Researcher: The target is a BON domain protein from Planctomycetia.

Target sequence: MLLEASPAATAVAKNEAARAAIDETLVARIERIVRCRTGGRIRDLRVDVSEKRVVISGQTTTYYAKQLVTHAALDEIRDRALTNAIEVQ

Starting antibody Fv: VH: EVQLVESGGGLVQPGGSLRLSCATSGYNFRRHDLHWMRQAPGKGLEWVAGINWRSGKTSHNQRFMDRFTISVDKSTSTAYMQMNSLRAEDTAVYYCARDFGKSSSGGAAPFDVWGQGTLVTVSS VL: DIQMTQSPSSLSASVGDRVTITCRASQDIDGVLNWYQQKPGKAPKLLIYYADDLQSGVPSRFSGSGSGTDYTLTISSLQPEDFATYYCQQKYGSPSTFGQGTKVEIK

This is the structural model for those sequences.
């Protein structure tokens, strides 16, 4: 016998789904502009977002390319901190 | 319900091999990287390796690089870690965990769901 | 490798106390720091991620703060169920590394 979800729990689940969809759109935009502006020089590029932060990771060979990631991403971020976790190899 | 279940631990002699399994269920495993951690008795946590389910790309802690390899079987939603040339210091509980996962999350994402762990004991 | 050093290694506190655990990275990790709780015989449980984001389902008495190399986990009013070992983890650089742990004991 399955327990029925409460109305409050159902409302929380709907709000979380809506935020997840917004976050996926932001991820896609940041990925696109970073790839475009760095000329594809970032290997294994990954973007993660939380309520307070955008974290970008991957690998590249120069600090210049790592810097380009920060500049590109800041154009898309309005209300969250940016962390550039790109490794220079 | 999101679940990861490790198996394959046991007693093995030094120089031996074991293959650990991590069966995943209740989520889209393709959207989350999978990682292995270990914890020696009475000690802290140590990251061992990770794998992206889509690309098959792996990352490894260089301490274990040549002895431990990870793989996935998408048809059974199961990840594996092959451990070779085992030493007494490899005695630990081994955990699998997923990262947060989103369309593109990876290297920086925290581990939000862990399995229960499987004990590997390397002893003569 | 980025070394993570926790302080203290252990502590004892009473129910209701404010508990603070610190974690220092050997280099700037720009907030890519997570906190986990582990009870005996159990897997770690994520509490805080990216220094100060609270994981879903974690009580609000847990909070994180810090930047650069210095990070703090705070339990504002310790409860009996909070006795555990706490670990910080950085995922800024590879390999990801954990602090050595802080054991919290309830009196």
């Amino acid at each position: 016998m399955l327990l029925e979800a409460s109305p409050a729990a159902t409302a929380v689940a709907k709000n979380e789904a809506a935020r997840a969809a917004i976050d996926e759109t932001l991820v896609a935009r940041i990925e696109r502009i970073v790839r475009c502006r760095t000329g594809g020089r970032i290997r294994d590029l990954r973007v993660d977002v939380s309520e307070k932060r955008v974290v970008i990771s991957g690998q590249t060979t120069t600090y210049y390319a790592k810097q380009l990631v920060t500049h590109a991403a800041l154009d898309e971020i309005r209300d969250r901190a940016l962390t550039n976790a790109i490794e220079v190899q | 319900e999101v679940q990861l279940v490790e198996s394959g631990g046991g007693l093995v002699q030094p120089g031996g091999s074991l293959r650990l399994s991590c069966a995943t269920s209740g989520y889209n495993f393709r959207r989350h990287d999978l990682h292995w951690m270990r914890q020696a008795p009475g000690k802290g946590l140590e990251w061992v390796a990770g794998i992206n389910w889509r690309s098959g790309k792996t990352s490894h802690n260089q301490r274990f690089m040549d002895r431990f390899t990870i793989s996935v079987d998408k048809s059974t939603s199961t990840a594996y870690m092959q451990m070779n040339s085992l030493r007494a210091e490899d005695t630990a509980v081994y955990y699998c965990a997923r990262d947060f996962g989103k369309s593109s999350s990876g290297g920086a994402a925290p581990f939000d769901v862990w399995g229960q762990g499987t004990l590997v004991t390397v002893s003569s | 490798d980025i070394q993570m050093t926790q302080s203290p290694s252990s502590l004892s506190a009473s129910v209701g106390d404010r508990v603070t655990i610190t974690c220092r990275a050997s280099q700037d990790i720009d907030g890519v720091l997570n906190w986990y709780q582990q009870k005996p015989g159990k897997a770690p449980k994520l509490l805080i991620y990216y220094a100060d984001d609270l994981q879903s389902g974690v009580p609000s008495r847990f909070s994180g703060s810090g930047s650069g190399t210095d990070y703090t986990l705070t339990i504002s009013s310790l409860q009996p169920e909070d006795f555990a070992t706490y670990y910080c983890q950085q995922k800024y650089g590879s390999p990801s590394t954990f602090g050595q742990g802080t054991k919290v004991e309830i009196k």

Modeller: All structures and outcomes here are computed predictions, not measurements.

Researcher: Numbering sequentially along the heavy chain (HC) and light chain (LC), what does HC R54S do?

Modeller: Predicted binding is unchanged, so the parent sequence stays. Neither arginine nor serine at this CDR-H2 position holds a steady contact with the target. Elsewhere, HC Lys102 trades a salt bridge with target Asp23 for one with Glu24.

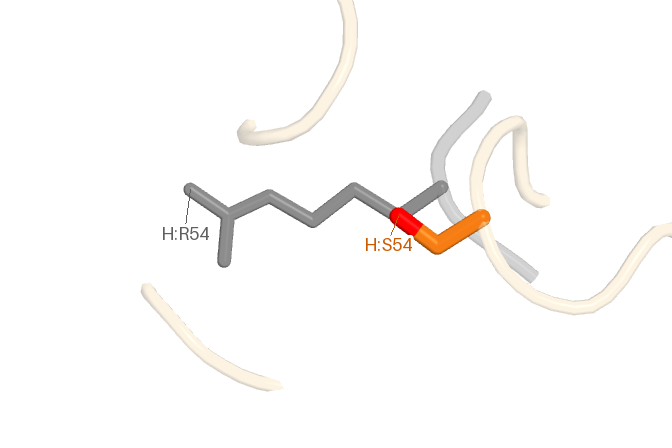
HC R54S, with no target residue near enough to draw; close-ups show old side chains in gray, new ones in orange and target residues in blue. Each close-up shows one of several predicted models, with close polar atoms joined by dashes; the discussion ignores those that don't recur across predictions.

Researcher: What about LC Y92D, in CDR-L3?

Modeller: It ranks worse. LC Tyr92 hydrogen-bonds to target Lys66 and rests against Thr83 and Ala85. A small, charged aspartate probably cannot replace that ring, but the variant has no reliable pose to confirm this.

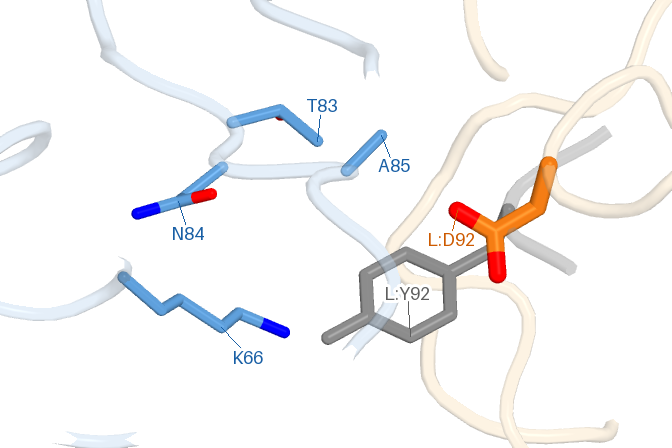
LC Y92D beside target Lys66, Thr83, Asn84 and Ala85.

Researcher: And HC G106Q, in CDR-H3?

Modeller: Predicted affinity rises, and the edit joins the parent sequence. Glycine grazes target Arg46, and glutamine only brushes Asp44, Arg46 and Ser57. However, neighbouring HC Ser105 gains hydrogen bonds to the backbone of target Asp44 and Leu45, so the benefit may come indirectly, through the loop's shape.

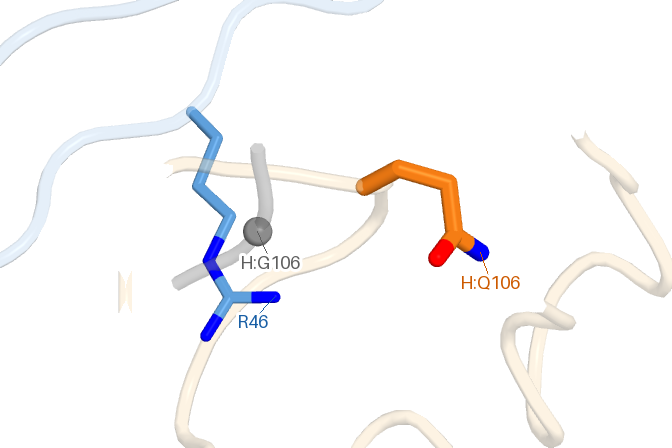
HC G106Q beside target Arg46.

Researcher: How does LC D30Q fare?

Modeller: Predicted binding is reduced. In CDR-L1, LC Asp30 lies against target Thr83 and hydrogen-bonds to it through its own backbone. The glutamine variant cannot be placed with confidence, leaving the cause unclear.

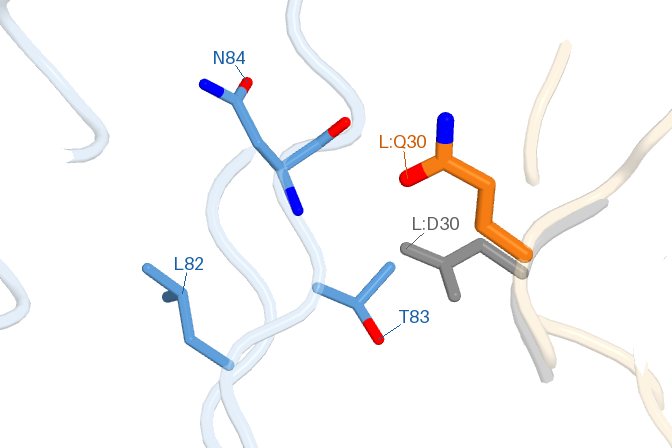
LC D30Q near target Leu82, Thr83 and Asn84.

Researcher: What happens with LC D53E, in CDR-L2?

Modeller: The modelled interface improves, and the edit is carried forward. Like aspartate, glutamate hydrogen-bonds to target Ser50 and touches Lys52, but it also bonds to the backbone of Glu51 and Lys52. The extra methylene seems to provide the reach, outweighing a few contacts lost elsewhere. The like charge of target Glu51 remains close.

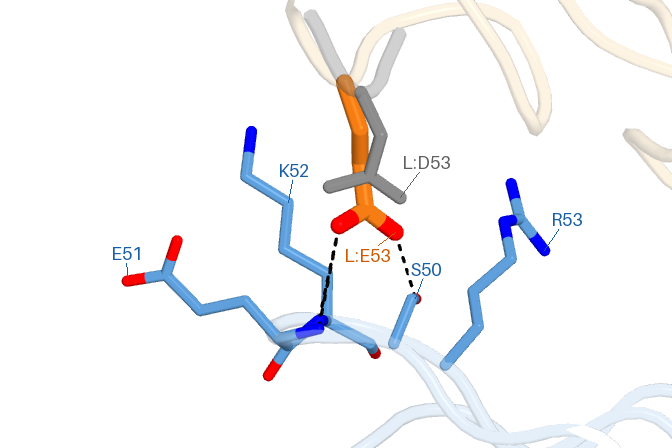
LC D53E with target Ser50, Glu51, Lys52 and Arg53.

Researcher: What about HC S105A together with LC S56F/Y92T?

Modeller: That combination is predicted to be damaging. HC Ala105 lacks the hydroxyl that bonds to the backbone of target Asp44 and Leu45. LC Thr92 still touches target Ala85 but loses Thr83, while LC position 56 has no lasting contact before or after. Either loss could matter, and the variant does not separate them.

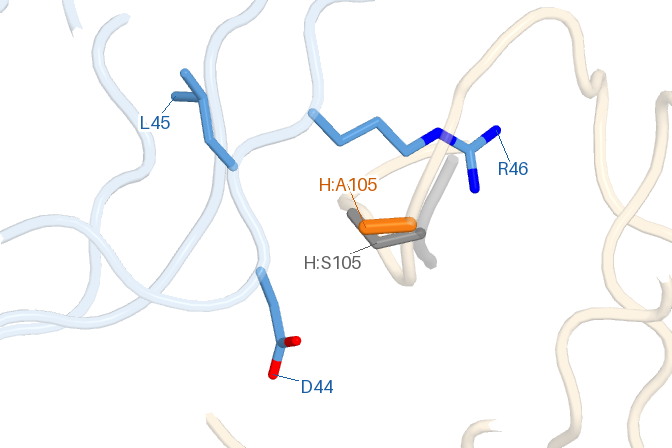
HC S105A beside target Asp44, Leu45 and Arg46.

Researcher: And HC R54S/D99P/F100L?

Modeller: It ranks better and becomes the parent sequence. None of the new residues steadily contacts the target, and replacing HC Asp99 even removes a salt bridge to target Arg46. Meanwhile, HC Ser105 gives up target Asp44 and bonds to the Val47 backbone, and LC Tyr50 gains packing and a hydrogen bond with target Asp48. A reshaped CDR-H3 could explain this. HC R54S alone is neutral in the starting design, but neither CDR-H3 edit can be credited individually.

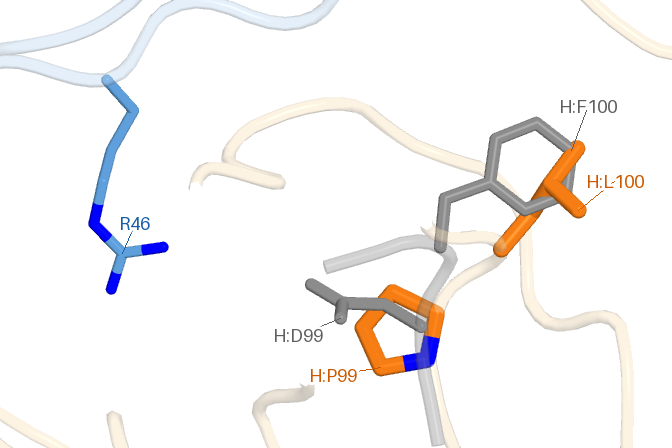
HC D99P/F100L near target Arg46.

Researcher: What does LC E53F do?

Modeller: Predicted affinity falls sharply, and the binder adopts a different pose. Phenylalanine cannot make glutamate's side-chain hydrogen bonds to the target's Ser50–Lys52 loop, and instead lies against target Asp48, Val49, Ser50, Arg53 and Val55. That packing appears to be a poor substitute.

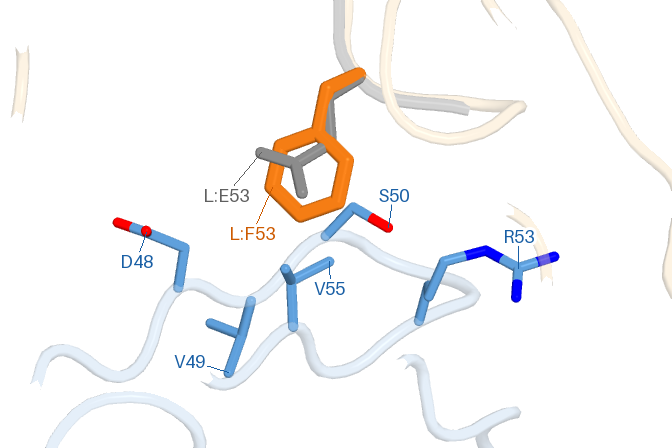
LC E53F with target Asp48, Val49, Ser50, Arg53 and Val55, the old binder overlaid on the new pose.

Researcher: What about going back to glycine with HC Q106G?

Modeller: The reversal is predicted to be tolerated, with no gain, so HC Gln106 stays. Both residues only skim the target around Arg46. HC Ser105 loses its bond to target Val47 without evident cost, suggesting that neither this bond nor the glutamine is essential in this background.

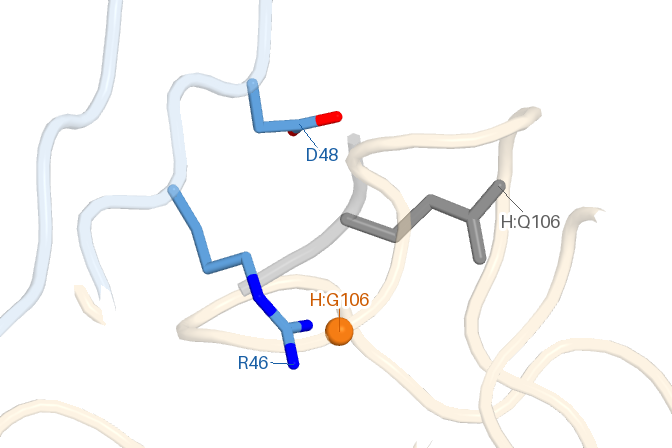
HC Q106G near target Arg46 and Asp48.

Researcher: And HC D33N, in CDR-H1?

Modeller: The modelled interface deteriorates. HC Asp33 forms a salt bridge with target Arg46, whereas asparagine, similar in size but neutral, makes no stable contact. This points to the charge as the useful feature, although LC Tyr50 also loses its hold on target Asp48.

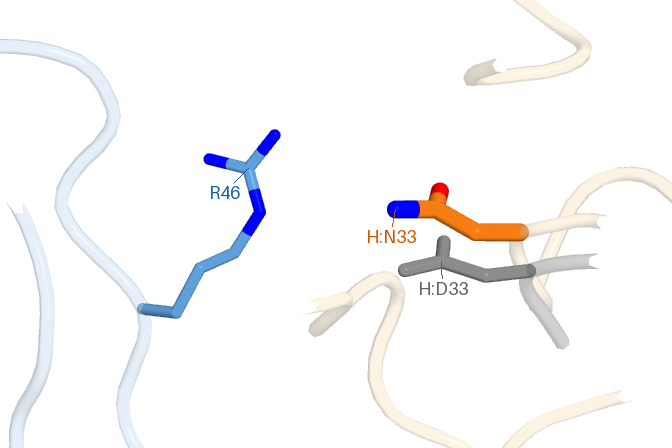
HC D33N beside target Arg46.

Researcher: How about HC R30N, in the same loop?

Modeller: It ranks about the same and is not kept. Neither residue engages the target steadily, which probably explains the indifference.

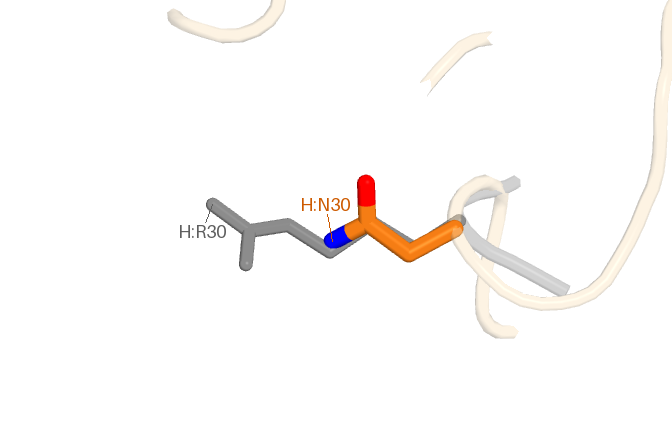
HC R30N, with no target residue close enough to show.

Researcher: What is the effect of LC E53H?

Modeller: Predicted binding is reduced. Histidine keeps the hydrogen bonds to target Ser50 and the Lys52 backbone, but loses the one to the Glu51 backbone, perhaps because its ring is less adaptable. LC Tyr50 also loses its backbone bond to target Arg53, and LC Asp52 its salt bridge with target Lys52.

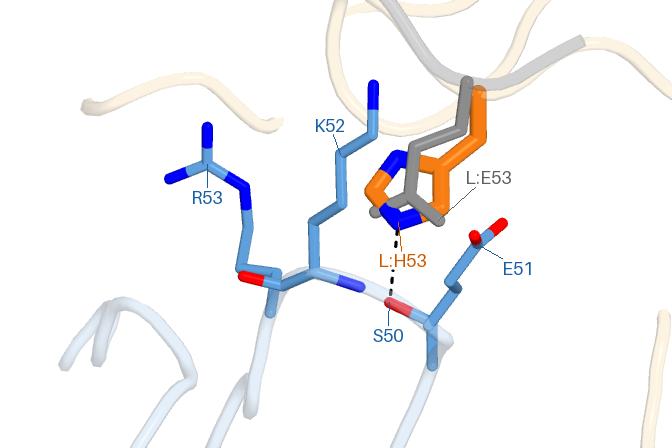
LC E53H with target Ser50, Glu51, Lys52 and Arg53.

Researcher: And HC D33N/S105G with LC E53F?

Modeller: This variant ranks far worse, with a changed pose. The HC edits remove the salt bridge to target Arg46 and the bond to the Val47 backbone, while LC Phe53 again exchanges hydrogen bonds for packing. HC D33N and LC E53F are each predicted to be damaging alone, so the glycine's share is unknown.

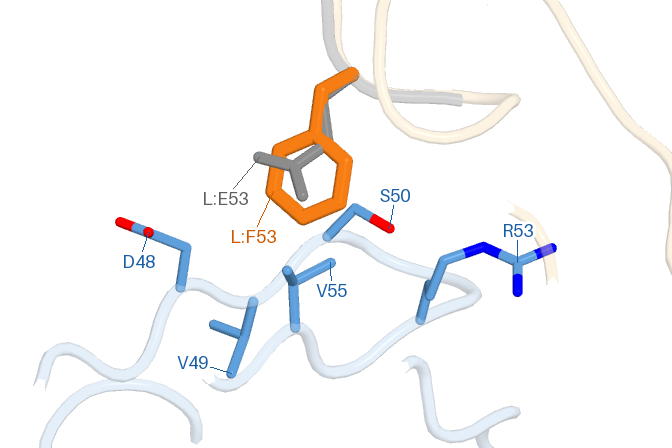
LC E53F near target Asp48, Val49, Ser50, Arg53 and Val55, the old binder overlaid on the new pose.

Researcher: What about HC D33N with LC D30E/E53H?

Modeller: Predicted affinity falls steeply, and the pose shifts. The salt bridge to target Arg46 is gone. LC Glu30 keeps the backbone bond to target Thr83 but not the packing, and LC His53 moves onto target Asp48, Val49 and So50. Weakening several anchors together may let the binder slip.

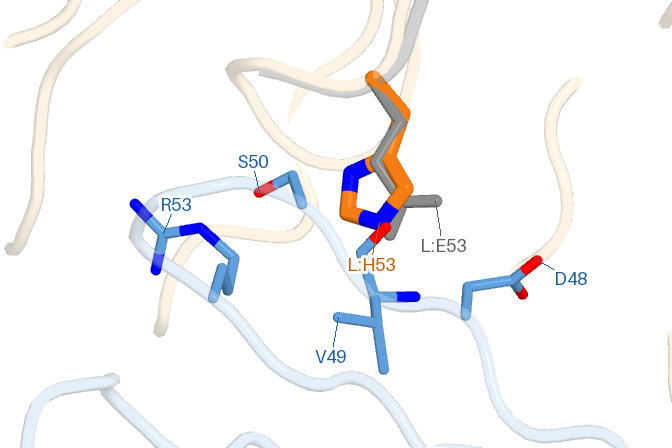
LC E53H with target Asp48, Val49, Ser50 and Arg53, the old binder overlaid on the new pose.

Researcher: How does HC N52S with LC D30P/Y50L fare?

Modeller: The modelled interface deteriorates greatly. In CDR-L2, LC Leu50 retains target Arg53 and Val55 but loses tyrosine's hydrogen bond to Asp48 and its packing against Asp48 and Ser50. LC Pro30 preserves the contacts with target Thr83, and HC Ser52 gives up only a glancing touch on target Arg46. Losing the tyrosine is a plausible cause, though it is not isolated here.

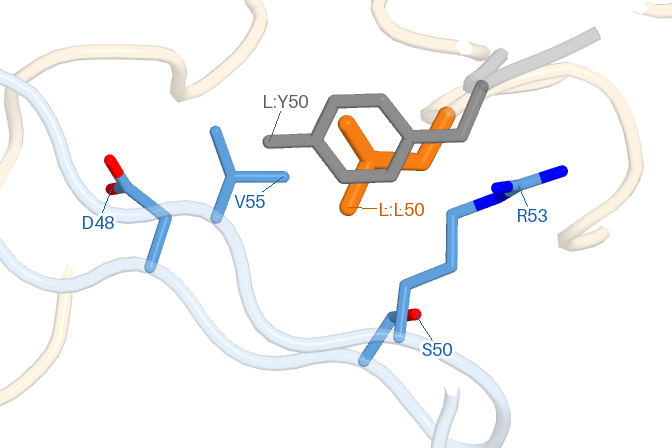
LC Y50L beside target Asp48, Ser50, Arg53 and Val55.

Researcher: And LC E53Q?

Modeller: Predicted binding is unchanged, and the parent sequence keeps glutamate. Glutamine bonds to the same partners, target Ser50 and the backbone of Glu51 and Lys52, so reach and hydrogen bonding seem to matter more than charge. LC Tyr50 and LC Asp52 lose the same contacts as with LC E53H, which makes the missing bond to target Glu51 the likelier reason for histidine's result.

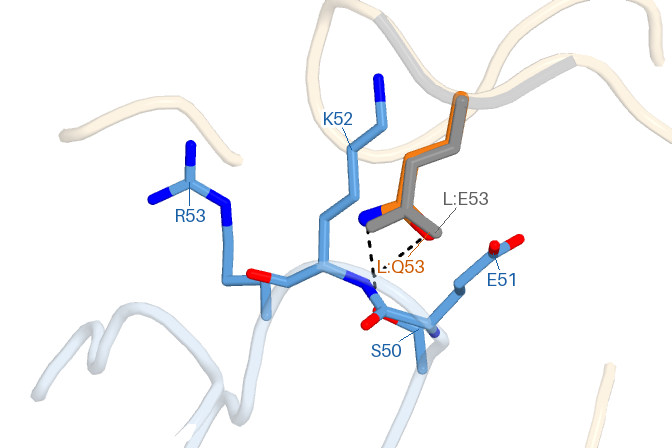
LC E53Q with target Ser50, Glu51, Lys52 and Arg53.

Researcher: What does LC Y50G do?

Modeller: It is predicted to be damaging. Tyrosine spreads across target Asp48, Ser50, Arg53 and Val55, whereas glycine scarcely reaches Arg53. New contacts elsewhere, including a backbone bond from HC Ala108 to target Asp48, apparently do not make up for the ring.

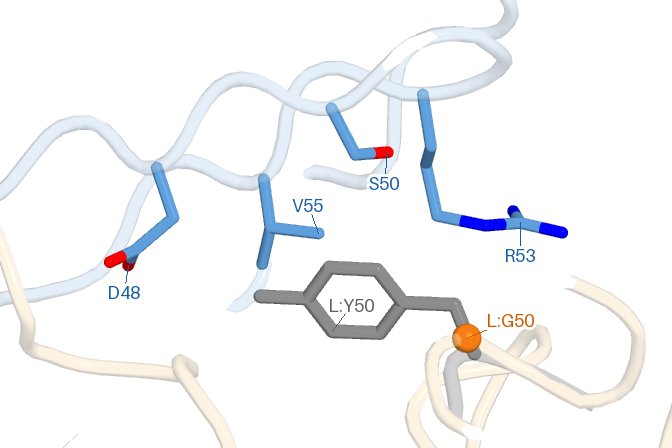
LC Y50G beside target Asp48, Ser50, Arg53 and Val55.

Researcher: And HC N52L, in CDR-H2?

Modeller: It ranks level with the parent sequence and is not adopted. Polar asparagine and nonpolar leucine both merely graze target Arg46, so this position seems to contribute little.

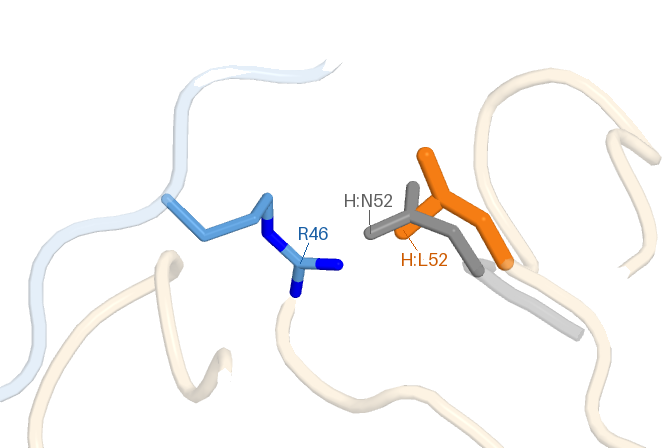
HC N52L near target Arg46.

Researcher: Which design is best overall?

Modeller: The one carrying HC R54S/D99P/F100L/G106Q and LC D53E. It ranks far better than the start, and its interface is predicted with confidence.

Its sequence: VH: EVQLVESGGGLVQPGGSLRLSCATSGYNFRRHDLHWMRQAPGKGLEWVAGINWSSGKTSHNQRFMDRFTISVDKSTSTAYMQMNSLRAEDTAVYYCARPLGKSSSQGAAPFDVWGQGTLVTVSS VL: DIQMTQSPSSLSASVGDRVTITCRASQDIDGVLNWYQQKPGKAPKLLIYYADELQSGVPSRFSGSGSGTDYTLTISSLQPEDFATYYCQQKYGSPSTFGQGTKVEIK

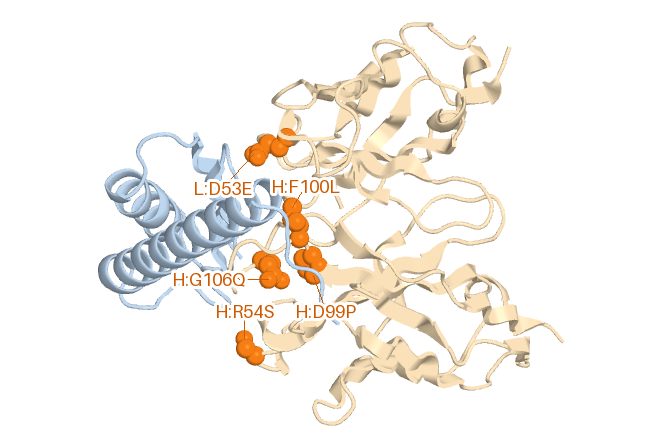
The final complex, with the target pale blue, the binder pale orange and side chains that differ from the start as orange spheres.

Researcher: What does this target want from a binder?

Modeller: The predictions favor glutamate or glutamine at LC 53, long and polar enough to hydrogen-bond along the target's Ser50–Lys52 loop. They also favor tyrosine at LC 50, covering target Asp48, Ser50, Arg53 and Val55, and a negative charge at HC 33, opposite target Arg46. LC Asp30 and LC Tyr92, against target Thr83 and Ala85 respectively, are worth keeping, though the reasons are less certain. In CDR-H3, the favored combination includes HC Pro99 and Leu100, which probably act indirectly.

HC 30, 52, 54 and 106 appear more forgiving. The changes to avoid, by these predictions, are a shorter side chain or a ring at LC 53, a smaller residue at LC 50 or LC 92, and loss of the charge at HC 33.